# Mutating a minibinder against a PRD domain-containing protein

The target is a PRD domain-containing protein from Bacillota, possibly a single domain of it: METLNNLKIKLNIKNEDFDEIVIEIKKIDIKLKEENIVLNEQFEIGLYSHMFSFIKRLKNNEKVMAISDEILSQLDEESIELSKSILKPLFSMYDVPIDMSEVALVAIHIQTVKENCMEGREIDG

The starting binder has 65 residues: SEKLFRQLESSLVDLTNAIGDYEYLAEHGKKTAKVEKMLRILKRLRKELEKEIEKVYNEIVAAAQ

In silico complex, binder last:
């Protein structure tokens, strides 16, 4: 995917790390398409760059800050569930318990994509 | 604590990107009450995170003495 190649260059990602991460991102892309979630370039860059960071954190046994319940309360159940569906295989792959803070961060991206697609057919710049 | 510092900075980048997505929505005809509320929450959290990063940085500097 052209966006992924652009991110590799922008983030200066090594070939071996890139190849490994691309496999997982392609699985995510398939799952998003199954859910009729359409990414424009803005959201594609945001979600995929986040996934690079997340997978890197998994490989390095690193965590993000705890996400407040206030943020979780603003996220739609559908966004949270799709995020869990995307992240569960990755948490299992690295033998890491599910981290709801990571789930919430990805759900934010999913929710913004859904809001862009579902609430407005007119996208005015 | 240097690992904590890196983790907080990574979270700040992710939070800033999330804010960017919501700002994109607001600028492209989706400035709803829900979008504005989430922007307020995320921006407040970013400020809190920035304070925590400064606190952790100061602890690292103090420990190096």
């Amino acid at each position: 995917m052209e966006t992924l190649n652009n991110l590799k260059i922008k983030l200066n990602i090594k070939n071996e790390d890139f190849d490994e991460i691309v496999i997982e991102i392609k699985k995510i892309d398939i799952k998003l398409k199954e859910e009729n979630i359409v990414l424009n370039e803005q959201f594609e860059i945001g979600l995929y760059s986040h996934m690079f960071s997340f997978i890197k954190r998994l490989k390095n046994n690193e965590k993000v800050m705890a996400i407040s319940d206030e943020i979780l309360s603003q996220l739609d159940e559908e966004s949270i569930e799709l995020s869990k569906s995307i992240l569960k295989p990755l948490f299992s792959m690295y033998d890491v318990p599910i981290d709801m803070s990571e789930v919430a961060l990805v759900a934010i991206h999913i929710q913004t994509v859904k809001e862009n697609c579902m609430e407005g057919r007119e996208i005015d710049g | 604590s240097e690992k904590l510092f890196r983790q907080l900075e990574s979270s700040l980048v992710d939070l800033t990107n999330a804010i960017g997505d919501y700002e994109y929505l607001a600028e492209h005809g989706k400035k709803t009450a829900k979008v504005e509320k989430m922007l307020r929450i995320l921006k407040r959290l970013r400020k809190e995170l920035e304070k925590e990063i400064e606190k952790v940085y100061n602890e690292i500097v103090a420990a190096a003495q």

The binder has two helices joined by a loop. Its first helix runs from the target's Asn61–Met65 loop segment, past His50 and Arg57, to a patch around Phe43, His109 and Thr112. Its second helix lies against the target's Met65, Glu70, Ile71 and Gln74.

Each candidate is built on the best design so far, called the parent, and compared with it. All structures and effects on binding are computed from a model of the interface, not measured.

## Gln7Glu + Asp14Lys + Arg44Glu

Here Gln7Glu + Asp14Lys + Arg44Glu is examined. Predicted binding is greatly diminished, and the candidate cannot be placed reliably on the target. In the parent, Gln7 hydrogen-bonds to the target's Lys63 backbone, while Asp14 and Arg44 form salt bridges with its Arg57 and Glu70. Reversing both charges plausibly turns attraction into repulsion, though no single mutation can be blamed.

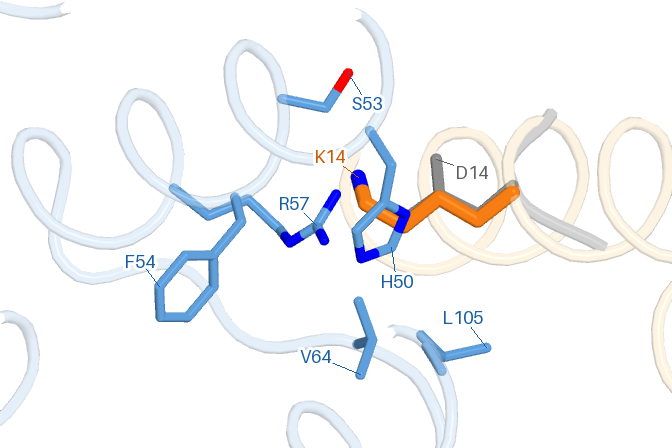
Asp14Lys, laid onto the parent's pose near target His50 and Arg57, with the old side chain gray, the new one orange and target residues blue. Throughout, dashed lines are the polar contacts of just the one model drawn; the text counts only contacts that most of the models share.

## Thr32Ser

Thr32Ser is predicted to be unfavorable for binding. Neither side chain at this binder loop position holds a steady contact with the target. Nearby Lys30 does lose its hydrogen bond to the target's Asn116 backbone, so threonine's branched side chain may help shape the loop.

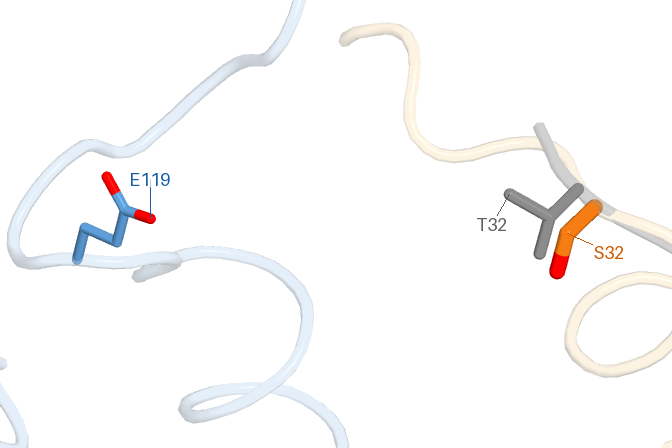
Thr32Ser beside target Glu119.

## Met38Leu

Met38Leu in the binder's second helix is predicted to weaken binding severely. Met38 rests against the target's Gln74, whereas the leucine candidate has no trustworthy bound arrangement. Both residues are hydrophobic, which suggests that methionine's slender, flexible shape matters here.

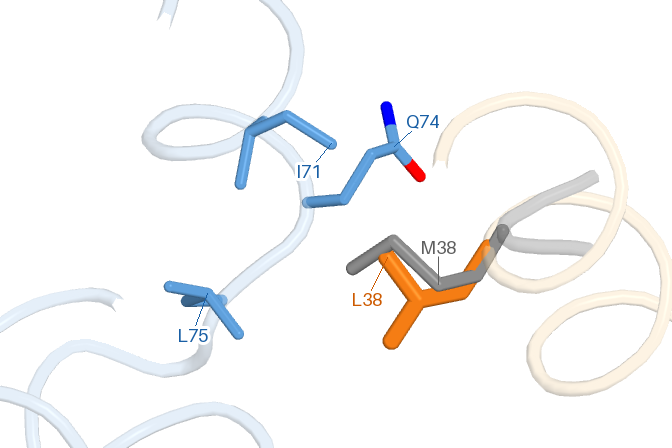
Met38Leu with target Ile71, Gln74 and Leu75.

## Leu45Gln

Here Leu45Gln, in the second helix, is examined. Predicted binding is enhanced. Leucine only leans on the target's Ile71. Glutamine keeps that contact and adds hydrogen bonds to the target's Ala66 and Ser68 backbone and the Ser68 side chain. A polar tip probably suits this loop's available backbone groups. The candidate becomes the parent.

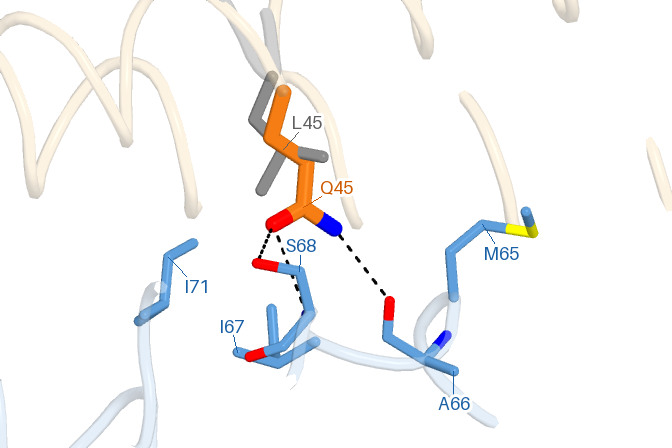
Leu45Gln with target Ala66, Ser68 and Ile71.

## Gln7His + Ser11Phe + Asp21Tyr

Gln7His + Ser11Phe + Asp21Tyr is predicted to be highly unfavorable for binding. His7 only grazes the target's Lys63, and Phe11 lies on its Met65 and Ile67; both forfeit their predecessors' hydrogen bonds to the target backbone. Tyr21 still bonds to the target's His109 but not to Thr112. The binder's Arg6 and Asp14 also lose their salt bridges. Together, the rings may keep the first helix from seating closely.

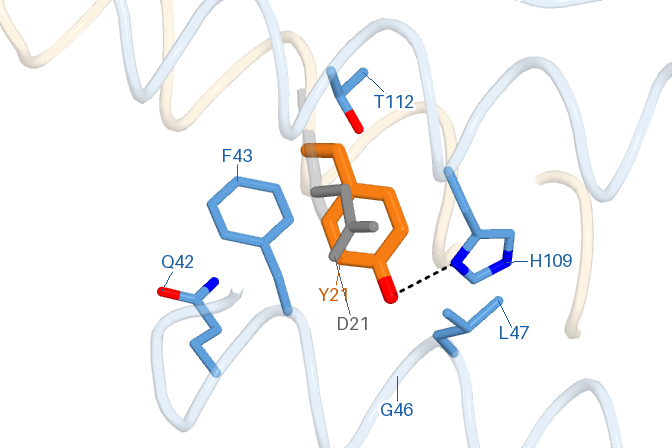
Asp21Tyr with target Phe43, His109 and Thr112.

## Arg44Lys

Arg44Lys in the binder leaves predicted binding about as it is. Lysine takes over the salt bridge with the target's Glu70, so either positive side chain appears to serve. The parent keeps Arg44.

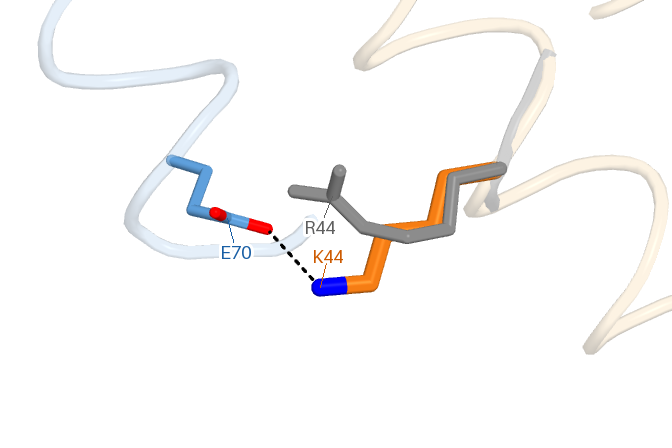
Arg44Lys beside target Glu70.

## Gln7Met

Here Gln7Met is examined. Predicted binding is essentially unaffected. Gln7 touches the target's Glu62 and Lys63 and bonds to the Lys63 backbone, while methionine simply lies along Lys63 and Val64. Its nonpolar contact may offset the missing bond. The mutation is not kept.

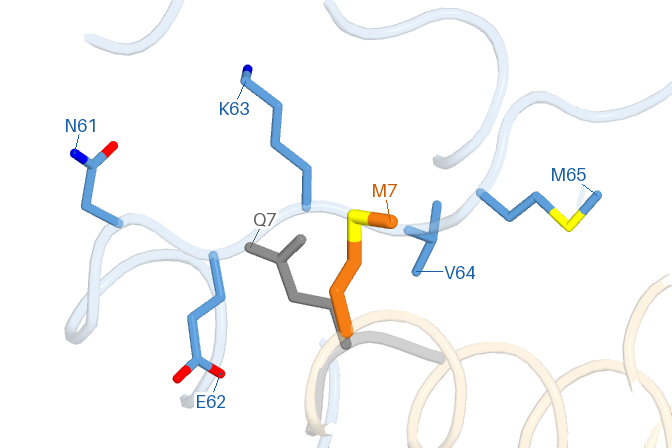
Gln7Met along the target's Asn61–Met65 segment.

## Gln45Arg

Gln45Arg is predicted to be roughly neutral for binding. Arginine retains contact with the target's Ile71 but drops the hydrogen bonds to Ala66 and Ser68, and the binder's Gln7 shifts its backbone partner to target Val64. Glutamine's particular bonds therefore seem replaceable; what both residues offer over leucine is a long chain with a polar end. Gln45 stays.

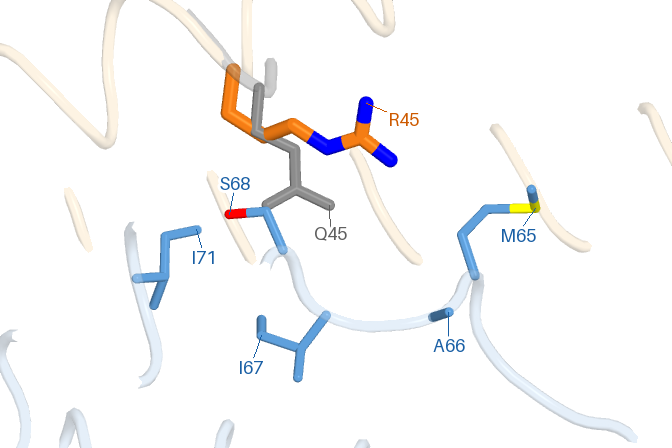
Gln45Arg with target Ala66, Ser68 and Ile71.

## Arg6Gln + Asp21Trp + Tyr24Ser

Arg6Gln + Asp21Trp + Tyr24Ser in the binder is predicted to weaken binding sharply. Gln6 gives up the salt bridge with the target's Glu62. Trp21 spreads over more of the target but lacks aspartate's hydrogen bonds to His109 and Thr112. Ser24 loses tyrosine's hold on the target's Asn40, Gln42 and Phe43. The cost cannot be divided among these mutations.

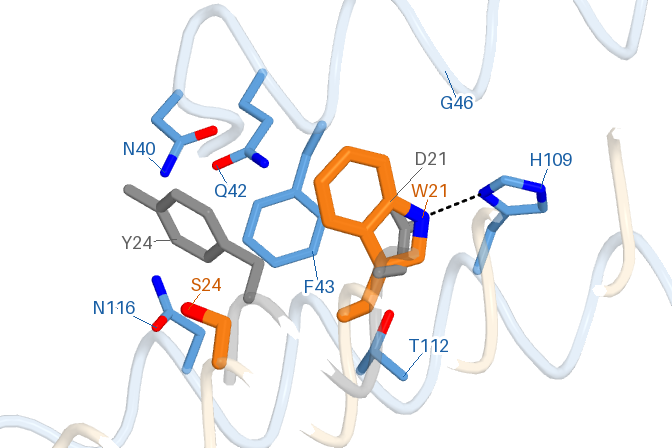
Asp21Trp + Tyr24Ser with target Asn40, Gln42, Phe43, His109 and Thr112.

## Tyr24Glu

Here Tyr24Glu is examined. Predicted binding is diminished. Glutamate still touches the target's Gln42 and Phe43 but loses the hydrogen bond to Asn40, and the binder's Gln7 loses its bond to target Lys63. A charged group is probably a poorer neighbor for Phe43 than an aromatic ring is.

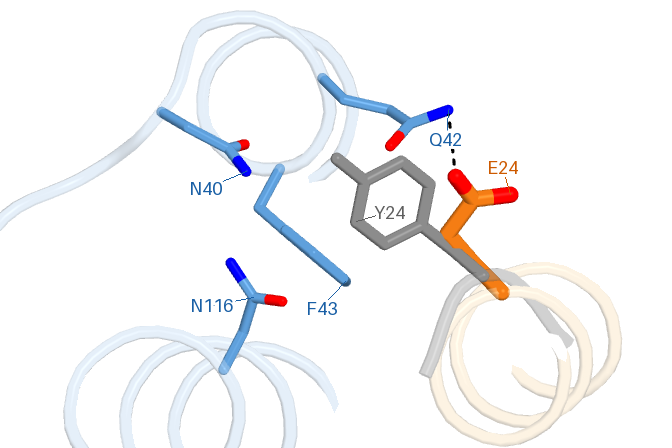
Tyr24Glu with target Asn40, Gln42 and Phe43.

## Met38Pro

Met38Pro is predicted to be unfavorable for binding. The binder shifts on the target, and position 38 leaves target Gln74 and Leu75 for Thr112. The binder's Arg6 and Gln7 lose their links to target Glu62 and Lys63. Proline lacks methionine's reach and tends to distort helices, and either could account for the movement.

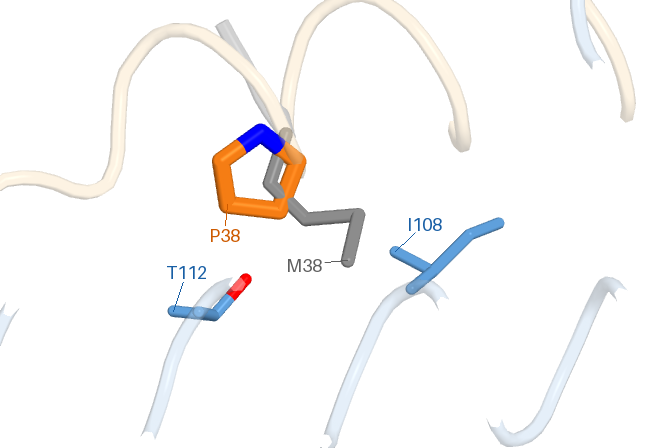
Met38Pro with target Ile108 and Thr112, the old binder laid onto the new pose.

## Asp21Ser + Tyr24Leu + Lys31Asp

Asp21Ser + Tyr24Leu + Lys31Asp in the binder leaves predicted binding much the same. Ser21 keeps the hydrogen bond to the target's His109, though not the one to Thr112. Leu24 covers target Gln42 and Phe43 without bonding to Asn40, and loop position 31 has no steady contact either way. Hydrophobic cover may be the main job of position 24, although new bonds from the binder's Tyr22 and His28 could mask a loss. The parent is unchanged.

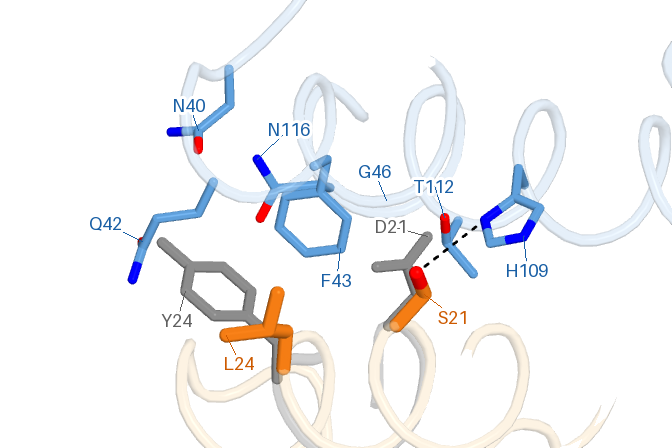
Asp21Ser + Tyr24Leu with target Gln42, Phe43, His109 and Thr112.

## Ala18Ile

Here Ala18Ile, in the first helix, is examined. Predicted binding is little affected. Alanine touches the target's Ile108, and isoleucine reaches His109 as well, but the binder's Asp21 loses its hydrogen bond to His109. The added bulk seems to trade one contact for another, and Ala18 stays.

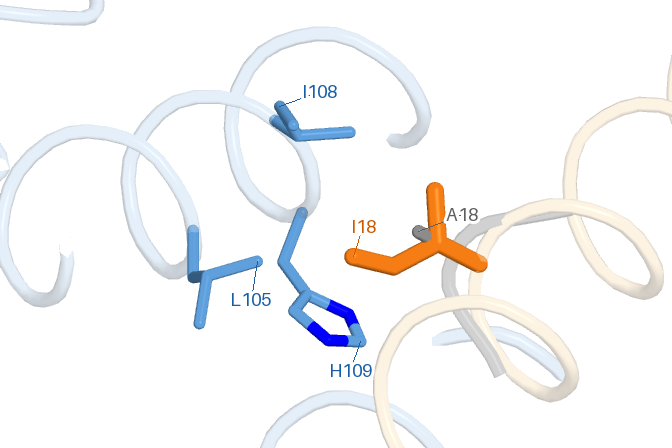
Ala18Ile with target Leu105, Ile108 and His109.

## Arg6Ser

Arg6Ser is predicted to be about neutral for binding. Serine makes no lasting contact with the target, so the salt bridge to its Glu62 disappears. That pairing evidently adds little, perhaps because water competes for both charges. The parent retains Arg6.

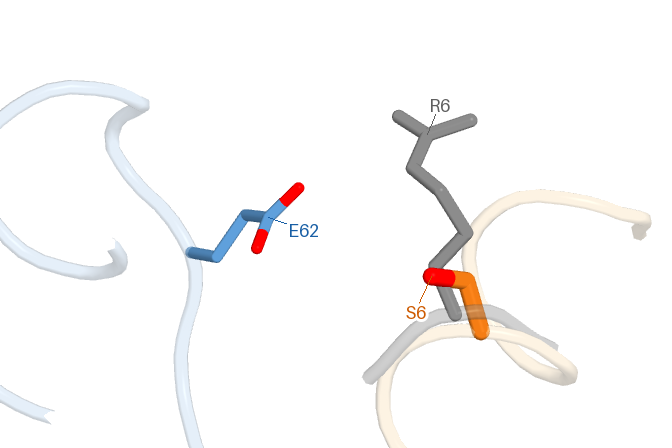
Arg6Ser beside target Glu62.

## Ile41Asp

Ile41Asp in the binder's second helix is predicted to strengthen binding. Isoleucine sits against the target's Glu70, Ile71 and Gln74. Aspartate instead hydrogen-bonds to Gln74, and the backbone of the binder's Met38 gains a bond to the same residue. These polar contacts apparently outweigh both a like charge near target Glu70 and the loss of salt bridges from the binder's Lys34. The candidate becomes the parent.

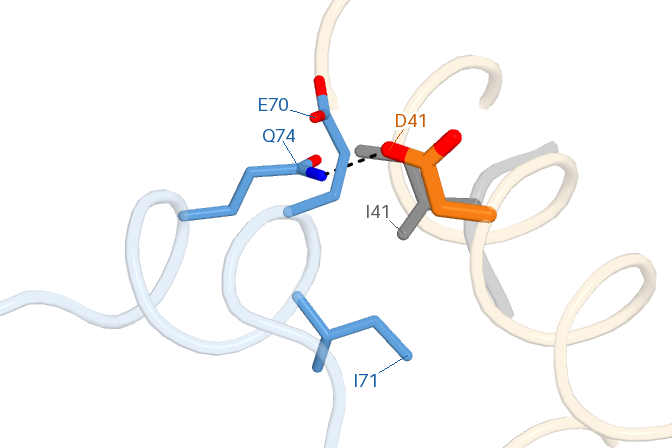
Ile41Asp with target Glu70, Ile71 and Gln74.

## Gln7Glu + Asp21Asn + Leu49Ala

Here Gln7Glu + Asp21Asn + Leu49Ala is examined. Predicted binding is enhanced. Glu7 keeps the bond to the target's Lys63 backbone and now also lies against that residue. Asn21 preserves the bonds to target His109 and Thr112, Ala49 still touches target Met65, and the binder's Asn17 gains a bond to the target's Gly46 backbone. These modest changes do not reveal which mutation helps, and all three pass into the new parent.

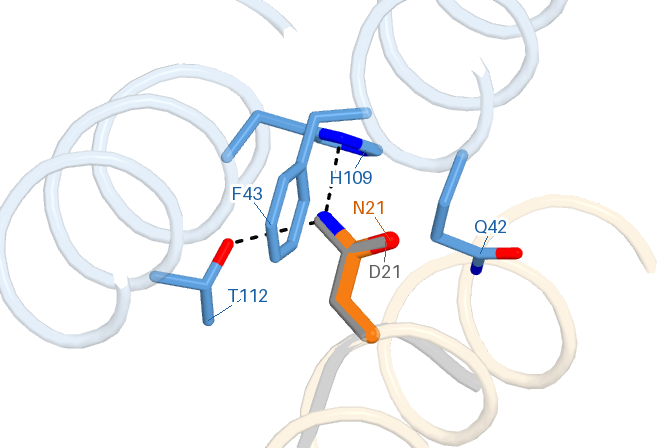
Asp21Asn with target Phe43, His109 and Thr112.

## Lys3Phe

Lys3Phe is predicted to be unfavorable for binding. Lysine hydrogen-bonds to the target's Asn61 backbone and rests on Glu62, while phenylalanine finds no steady partner. The binder's Glu7 also loses its bond to target Lys63. This end of the helix seems to need a hydrogen-bond donor that the ring cannot supply.

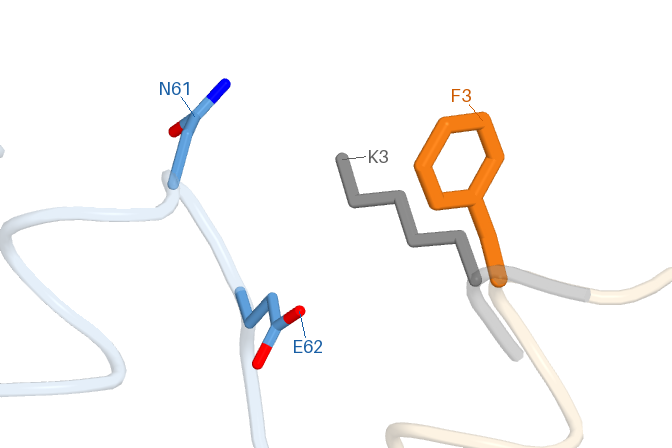
Lys3Phe with target Asn61 and Glu62.

## Glu7Asp

Glu7Asp in the binder is predicted to weaken binding. Aspartate keeps the bond to the target's Lys63 backbone but no longer touches Glu62, and the binder's Ser10 and Asp14 lose bonds to target Ser53 and His50. Since the longer glutamine, methionine and glutamate are all tolerated, the short side chain may be pulling the helix out of position.

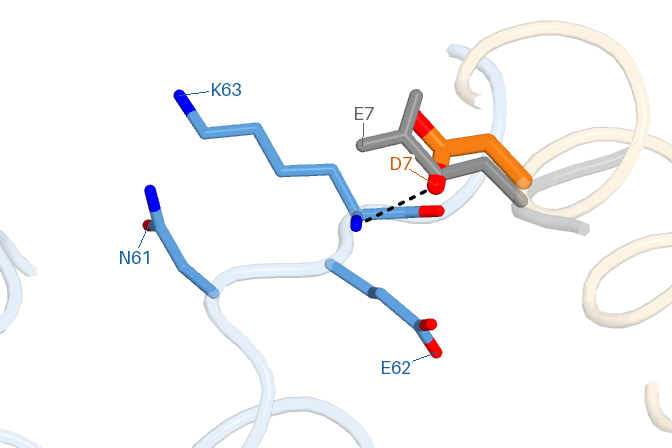
Glu7Asp with target Asn61, Glu62 and Lys63.

## The resulting design

The best design carries Gln7Glu + Asp21Asn + Ile41Asp + Leu45Gln + Leu49Ala. It has a confidently modelled interface and is predicted to bind far better than the starting binder.

Its sequence is: SEKLFRELESSLVDLTNAIGNYEYLAEHGKKTAKVEKMLRDLKRQRKEAEKEIEKVYNEIVAAAQ

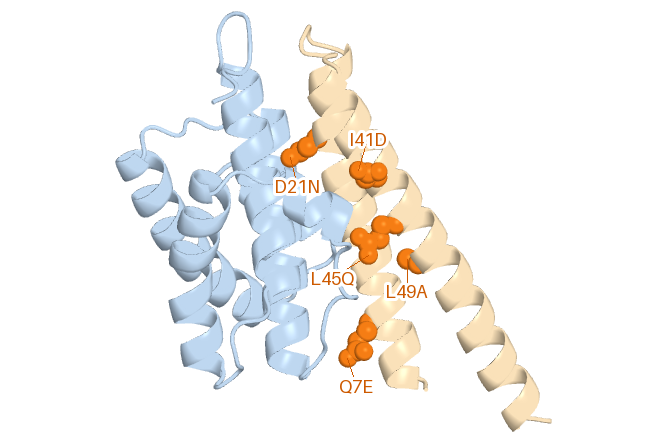
The whole final complex, with the target pale blue, the binder pale orange and side chains that differ from the start as orange spheres.

## What this target wants from a binder

Along the binder's first helix, the predictions favor polar groups that reach the target's loop backbone: lysine at 3, a long side chain at 7 (methionine also serves) and serine at 11. Asp14 pairs with the target's His50 and Arg57, though its contribution is never tested alone. Position 21 appears to suit a small hydrogen-bonding residue facing target His109, and position 24 an aromatic or hydrophobic one over target Phe43. The salt bridge from Arg6 seems dispensable.

In the binder's loop and second helix, the predictions favor threonine at 32, methionine at 38, aspartate at 41 facing target Gln74, and a long, polar-tipped residue at 45 beside target Ile71. Either arginine or lysine at 44 can meet target Glu70.

They disfavor phenylalanine at 3, aspartate at 7, glutamate at 24, serine at 32, and leucine or proline at 38. Large rings at 11 or 21 and charge reversals at 14 and 44 are also suspect, though they appear only in combinations.